An arginine juts from a helix of the target, an ABM domain-containing protein, with a lysine and a run of hydrophobic side chains close by. The binder modelled against this site is a nanobody (VHH). Nobody has measured its binding: every structure and outcome here is a computed prediction.

Target sequence: MAIKVLIKRRIPEGFIDPRFSSLIQKLRLMAAVREGYISGETLKRVDQPREYLVISTWRNADAWNAWRTCPERNEIQDQIDAMLGTQTEYGVYEHP

Starting nanobody: EVQLVESGGGLVQPGRSLTLSCAASGFTVSEYAVGWYRQAPGKQRELVAAIDDDLIVYIDSVRGRFTISRDNAKNSIYLQMNSLRPEDTALYYCARIDLVFDDPRFFNYWGQGTQVTVSS

This is the structural model for those sequences.
Amino acid sequence: MAIKVLIKRRIPEGFIDPRFSSLIQKLRLMAAVREGYISGETLKRVDQPREYLVISTWRNADAWNAWRTCPERNEIQDQIDAMLGTQTEYGVYEHP
Amino acid sequence: EVQLVESGGGLVQPGRSLTLSCAASGFTVSEYAVGWYRQAPGKQRELVAAIDDDLIVYIDSVRGRFTISRDNAKNSIYLQMNSLRPEDTALYYCARIDLVFDDPRFFNYWGQGTQVTVSS
């Protein structure tokens, strides 16, 4: 059964690093070819414009877990968290 | 204006090879993420392979059989397809990939596609 993974990142005030956009783009391209990936979209919070939410859809939790624990993914994600000074937040959801 | 023109599709038997070509104009292929998508009848369009700088990605079903490349001097993108299978049958599209949008139905720039049919 398809699942939704909500990924939240907060960009610090005054943050400028062109590597950030490049790393995000690489992660999205890498995710797009993963077995079980279905779709994703990125939203910006209206009342907190430094906060971004990615809603990604995966065929099942096993497909997400395989991606979430992929070493190549985590190498890039760790760089992103270090740049932002905070850890990315994840929530895994299914339809009730 | 951005244009992408695919060619090289055809009807082939299983196990054979095809090379798809994509002539790009209006942008420099080395400056953008570029790739190949395919759409089989009754299915959604899916990313098959892409290049972004030094990153090359493939879906699992084609890894080891397909090779994406680009020729910056000819401003062109290629897909070498070896060991073709009936399930590779699809309309193949070359694309400049807008990584802001993951939904393949909303690509900014792509061509009309080239048909690949793999059948006995």

Numbering runs sequentially along each chain, not by an antibody scheme. At the start, the binder's CDR3 meets that arginine, Arg28, while its CDR2 lies over target Lys26, Leu29, Met30 and Val33. Each variant is made from and compared with the reference, the best design so far.

What happens to affinity for the target when D52I is introduced into the binder?

Result: Predicted affinity holds steady, and the reference stays. In CDR2, Asp52 only grazes target Lys26 and Leu29. Isoleucine rests against both and against Gln25, while binder Asp53 gains contacts with target Ser22 and Lys26. More contact does not always make a better design.

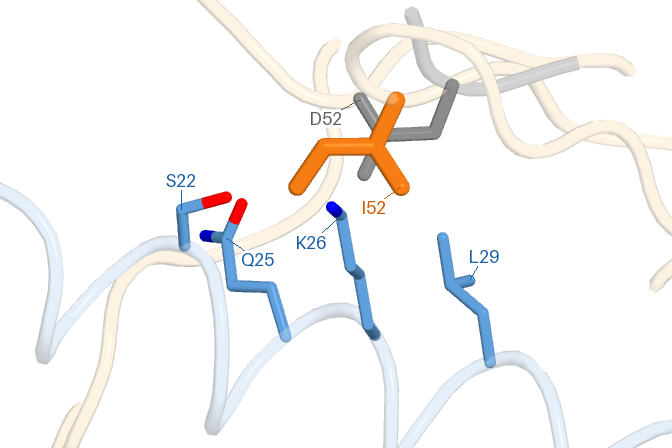
D52I, with the old side chain in gray, the new one in orange, and target Ser22, Gln25, Lys26 and Leu29 in blue. Dashes in these pictures mark polar contacts in a single prediction; some don't hold up in repeat predictions, and the text doesn't count them.

After I97P, does the binder bind the target more or less avidly?

Result: Less avidly, the model suggests, so Ile97 stays. This CDR3 position trades a light touch on target Leu29 for packing against Gln25. The binder shifts, and despite new contacts elsewhere, its Asp54 loses a salt bridge to target Lys26. Proline's constrained backbone may reshape the base of the loop.

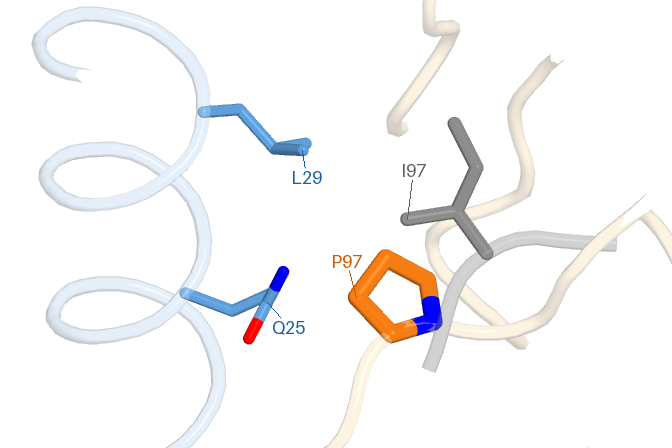
I97P beside target Gln25 and Leu29.

Plainly, does L55D/D102R help or harm binding?

Result: It harms predicted binding severely, and the variant cannot be placed reliably. In the reference, CDR2's Leu55 nestles against target Lys26, Leu29 and Met30, and CDR3's Asp102 forms a salt bridge with Arg28. Burying a charge in the first patch or facing arginine with arginine could each explain the loss.

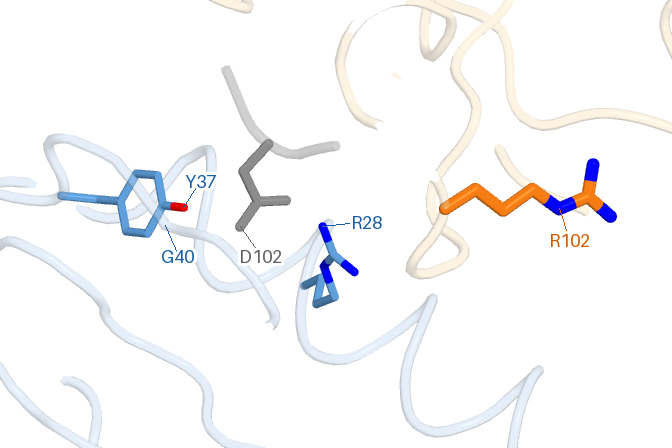
D102R overlaid on the reference pose, with target Arg28, Tyr37 and Gly40.

What happens to affinity with D54L/V100Y?

Result: Predicted affinity falls sharply, and no dependable binding geometry emerges. Leucine cannot keep the salt bridge from binder Asp54 to target Lys26. In CDR3, Val100 hydrogen-bonds to target Arg28 through its backbone, which tyrosine could in principle also do, but this variant cannot separate the two effects.

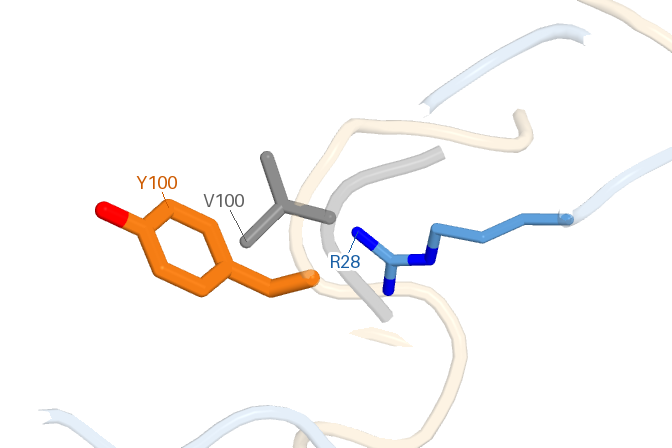
V100Y near target Arg28.

After D53L/D102Q, is the target bound more or less avidly?

Result: Far less avidly, by prediction, with the binder's position left uncertain. Binder Asp53 hardly reaches target Lys26, whereas Asp102 pairs with Arg28 and lies against Gly40. Losing the charge at 102 is a plausible cause, though neither substitution is tested alone.

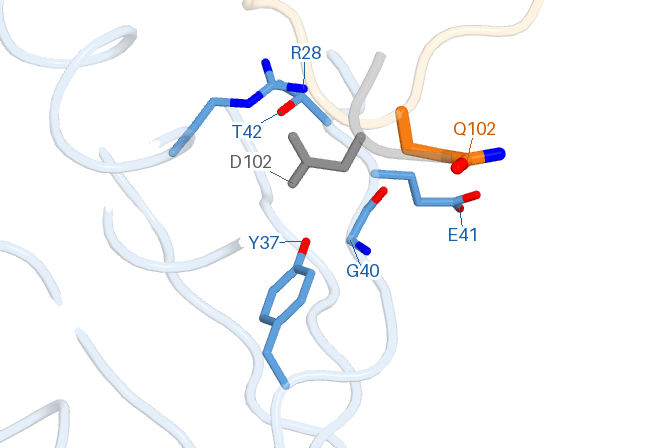
D102Q overlaid on the reference pose, with target Arg28, Tyr37, Gly40, Glu41 and Thr42.

Does V57E help or harm binding?

Result: It does great harm in the model, which finds no convincing complex. Val57 of CDR2 sits on target Leu29, Met30 and Val33. Glutamate there would probably have to shed its water with no positive partner to compensate.

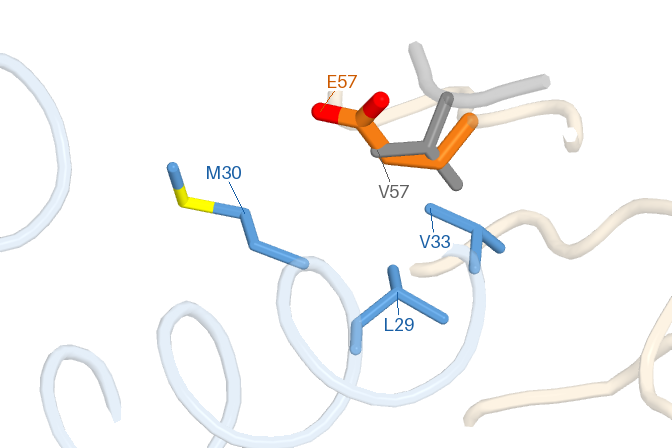
V57E with target Leu29, Met30 and Val33.

How does affinity respond to A50L/D53W?

Result: Computed affinity drops steeply, and the binder has no clear placement. In the reference, its Ala50 fits against target Leu29 and its Asp53 skims Lys26. Both substitutions add bulk to CDR2, so crowding is a reasonable guess. The starting design remains the reference.

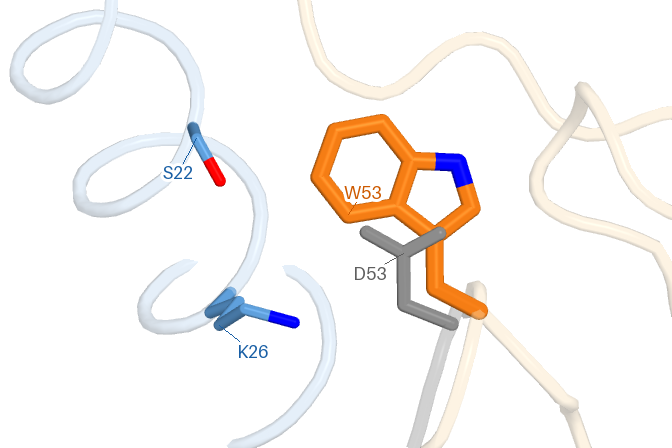
D53W overlaid on the reference pose, with target Ser22 and Lys26.

After D52L, does the nanobody bind more or less avidly?

Result: More avidly, the prediction suggests, and this becomes the reference. Leu52 packs against target Gln25 and Lys26, where aspartate made little contact. Both of those polar residues have hydrocarbon stems that can support a leucine. Since isoleucine brought no gain, shape probably matters as well as hydrophobicity.

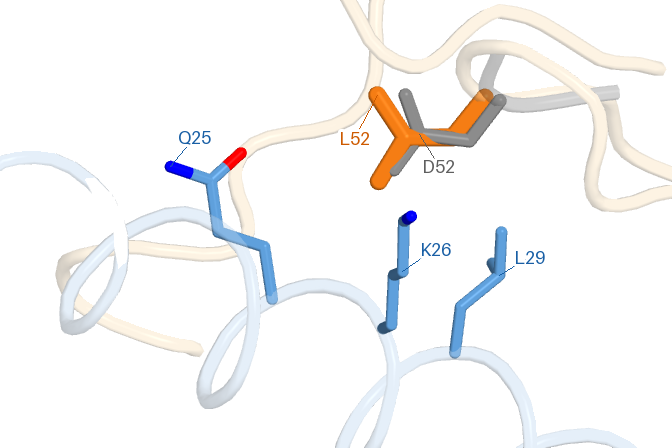
D52L beside target Gln25, Lys26 and Leu29.

Does D53E help or harm?

Result: Neither, really, in the model, so the reference stands. Binder Asp53 by now leans on target Lys26. The longer glutamate adds a salt bridge to it and a hydrogen bond to Ser22. Meanwhile binder Val100 loses its backbone bond to target Arg28, which may offset the gain.

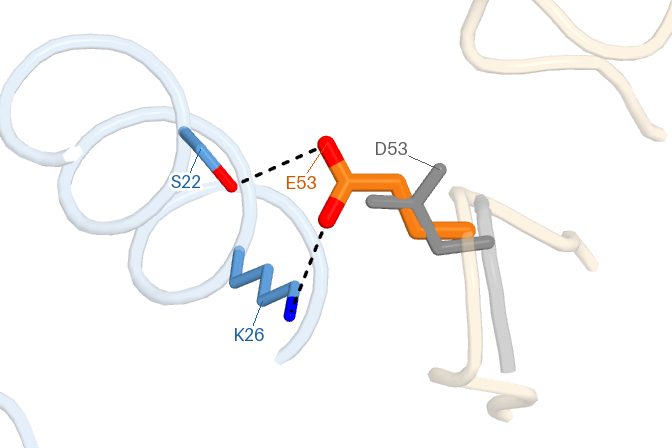
D53E with target Ser22 and Lys26.

What happens to affinity when Y58K/L99I is introduced?

Result: Predicted affinity stays about level, and neither substitution is kept. CDR2 position 58 merely brushes target Val33 either way. In CDR3, Ile99 retains leucine's packing against target Gln25 and Leu29 and also touches Arg28. Its backbone hydrogen bond to Arg28 is lost, but binder Pro104 gains one.

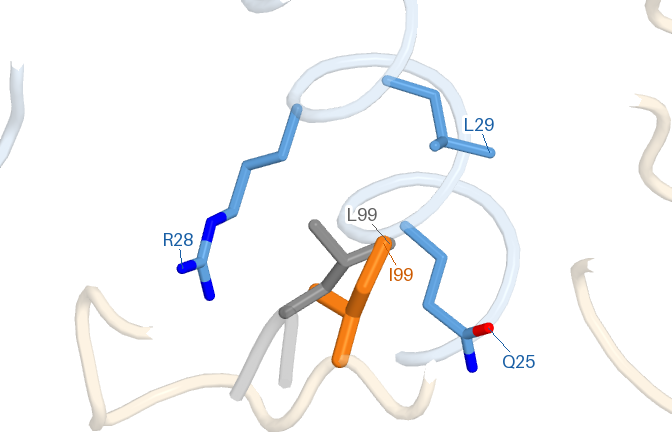
L99I among target Gln25, Arg28 and Leu29.

After L99V, is binding more or less avid?

Result: Less avid, as computed, so Leu99 stays. Valine touches target Gln25 and Arg28 but gives up both Leu29 and the backbone bond to Arg28. The comparison with isoleucine suggests that this position needs enough length to reach Leu29, although the lack of a replacement hydrogen bond may also count.

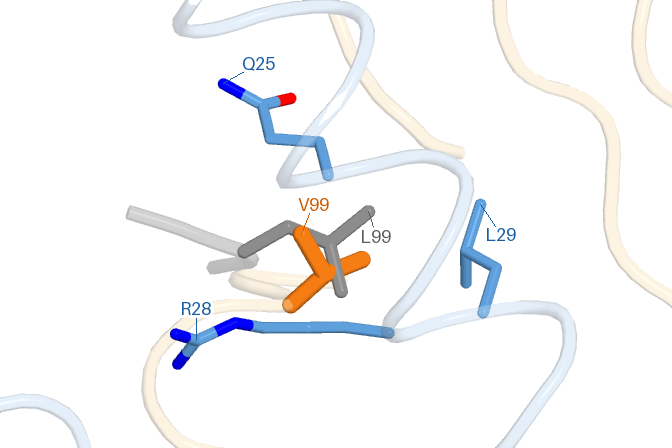
L99V among target Gln25, Arg28 and Leu29.

Does D53E/D103Q help or harm binding?

Result: It helps predicted binding, and both substitutions enter the reference. Glu53 again bonds to target Ser22 and Lys26. In CDR3, Asp103 had no lasting contact, and Gln103 only skims target Arg28 and Thr42. Its neighbours engage, however: Pro104 makes a backbone-to-backbone hydrogen bond with target Thr42, and Arg105 a salt bridge with Glu41.

Because D53E alone changed little, the gain appears to need D103Q, by itself or together with Glu53. Removing a negative charge may let the loop settle nearer the target strand that carries Glu41.

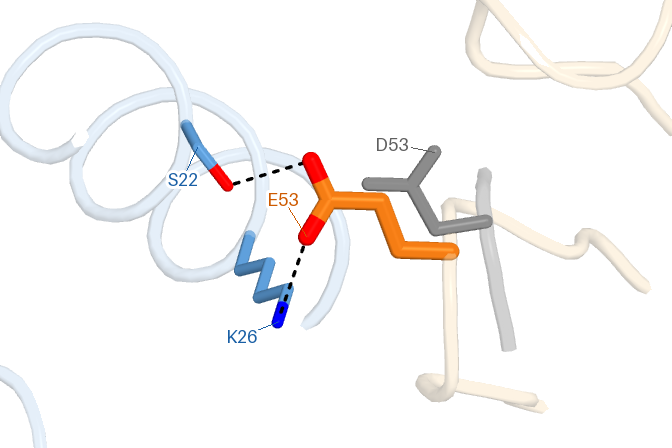
D53E in the double variant, with target Ser22 and Lys26.

What does V100D do to affinity?

Result: Modelled affinity rises, and Asp100 is carried forward. It keeps valine's backbone bond to target Arg28 and adds a hydrogen bond to Ser21, whose hydroxyl suits a carboxylate. Binder Gln103 also gains a backbone bond to Arg28, and binder Phe106 settles on Leu29, so the benefit may be spread across CDR3.

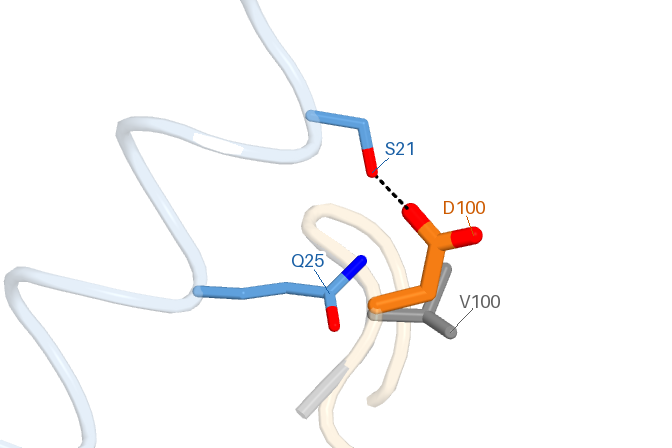
V100D near target Ser21 and Gln25.

After D100Y, does the binder hold the target more or less avidly?

Result: Apparently neither; predicted binding looks unchanged, and Asp100 stays. Tyrosine preserves the backbone bond to target Arg28 and exchanges the Ser21 hydrogen bond for packing against Gln25, so a charge seems unnecessary here. This also casts suspicion on D54L in the earlier D54L/V100Y variant, although the reference has since changed.

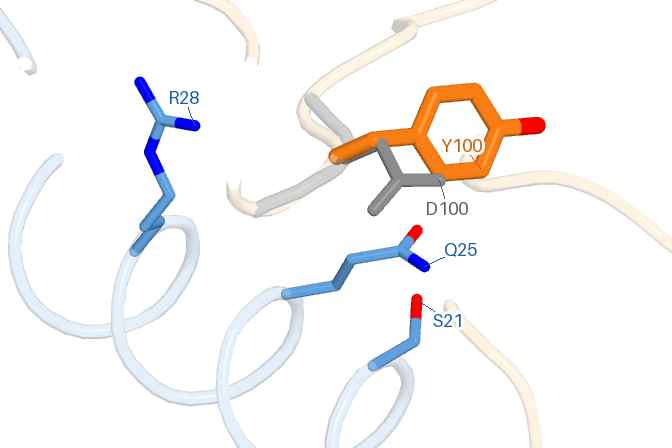
D100Y with target Ser21, Gln25 and Arg28.

Plainly, does E53W help or harm?

Result: Neither, by prediction, and Glu53 remains. Tryptophan replaces glutamate's polar bonds by lying across target Ser22, Gln25 and Lys26. Elsewhere, binder Arg105 gains packing with target Glu41, while binder Phe106 leaves Leu29. Broad surface contact seems able to stand in for charge pairing at position 53.

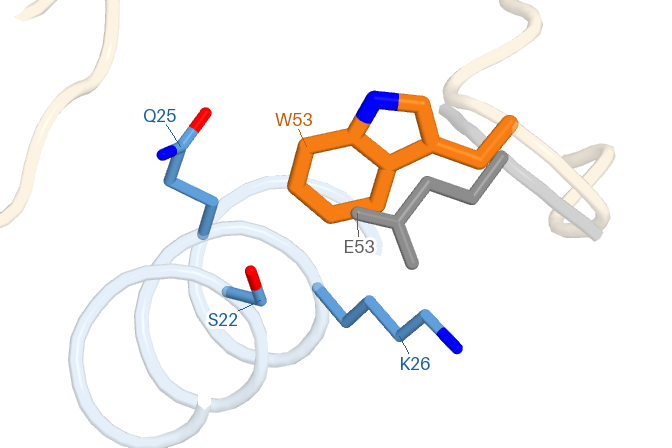
E53W beside target Ser22, Gln25 and Lys26.

What happens to affinity when L55W/F101L is introduced?

Result: Predicted affinity falls a long way, and the variant is dropped. Trp55 reaches target Glu72 and Ile76 but abandons Leu29, while target Lys26 loses its salt bridge with binder Asp54 and its packing with Glu53. In CDR3, Phe101 contacts target Ile11, Phe20, Ile24 and Tyr52; the smaller leucine picks up Ser21 but misses Ile11 and Tyr52. Either size mismatch could be responsible. Binder Asp60 no longer lies close to the like-charged target Glu35, but any relief is evidently too small.

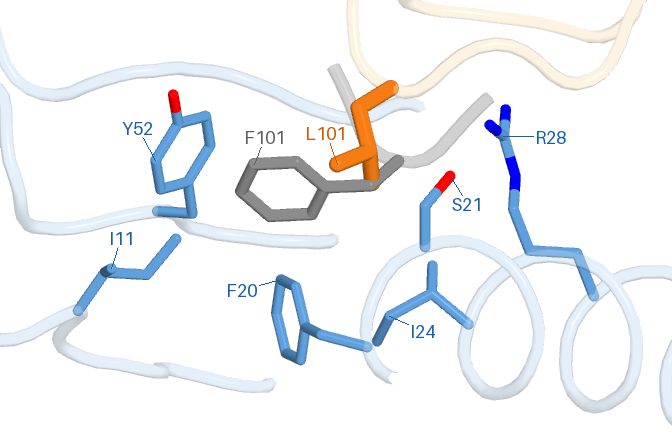
F101L with target Ile11, Phe20, Ser21, Ile24, Arg28 and Tyr52.

The best design overall carries D52L/D53E/V100D/D103Q and is predicted to bind far better than the start.

Its sequence: EVQLVESGGGLVQPGRSLTLSCAASGFTVSEYAVGWYRQAPGKQRELVAAILEDLIVYIDSVRGRFTISRDNAKNSIYLQMNSLRPEDTALYYCARIDLDFDQPRFFNYWGQGTQVTVSS

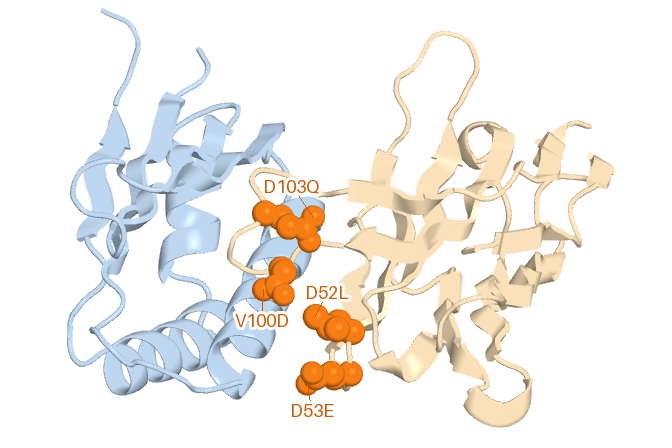
The whole final complex, with the target in pale blue, the binder in pale orange and the side chains that differ from the start as orange spheres.

For this target, the predictions favor small to medium hydrophobic side chains over its Leu29, Met30 and Val33, supplied by binder Leu47, Ala50, Leu55, Val57 and Ile59. Around target Lys26, they favor leucine at binder position 52 and, on less direct evidence, an acid at 54. Position 53 accepts aspartate, glutamate or tryptophan.

In CDR3, the preferred design reaches target Leu29 with Leu99, sets aromatic Phe101 against the cluster around target Phe20, and offers backbone hydrogen bonds to Arg28. Aspartate or tyrosine serves at 100, and neutral glutamine at 103 goes with Pro104 and Arg105 engaging target Thr42 and Glu41.

The predictions argue against glutamate at binder position 57, proline at 97 and valine at 99. Paired substitutions, where the blame is less certain, also warn against enlarging Ala50, charging or enlarging Leu55, shrinking Phe101, and removing the acids at 54 and 102.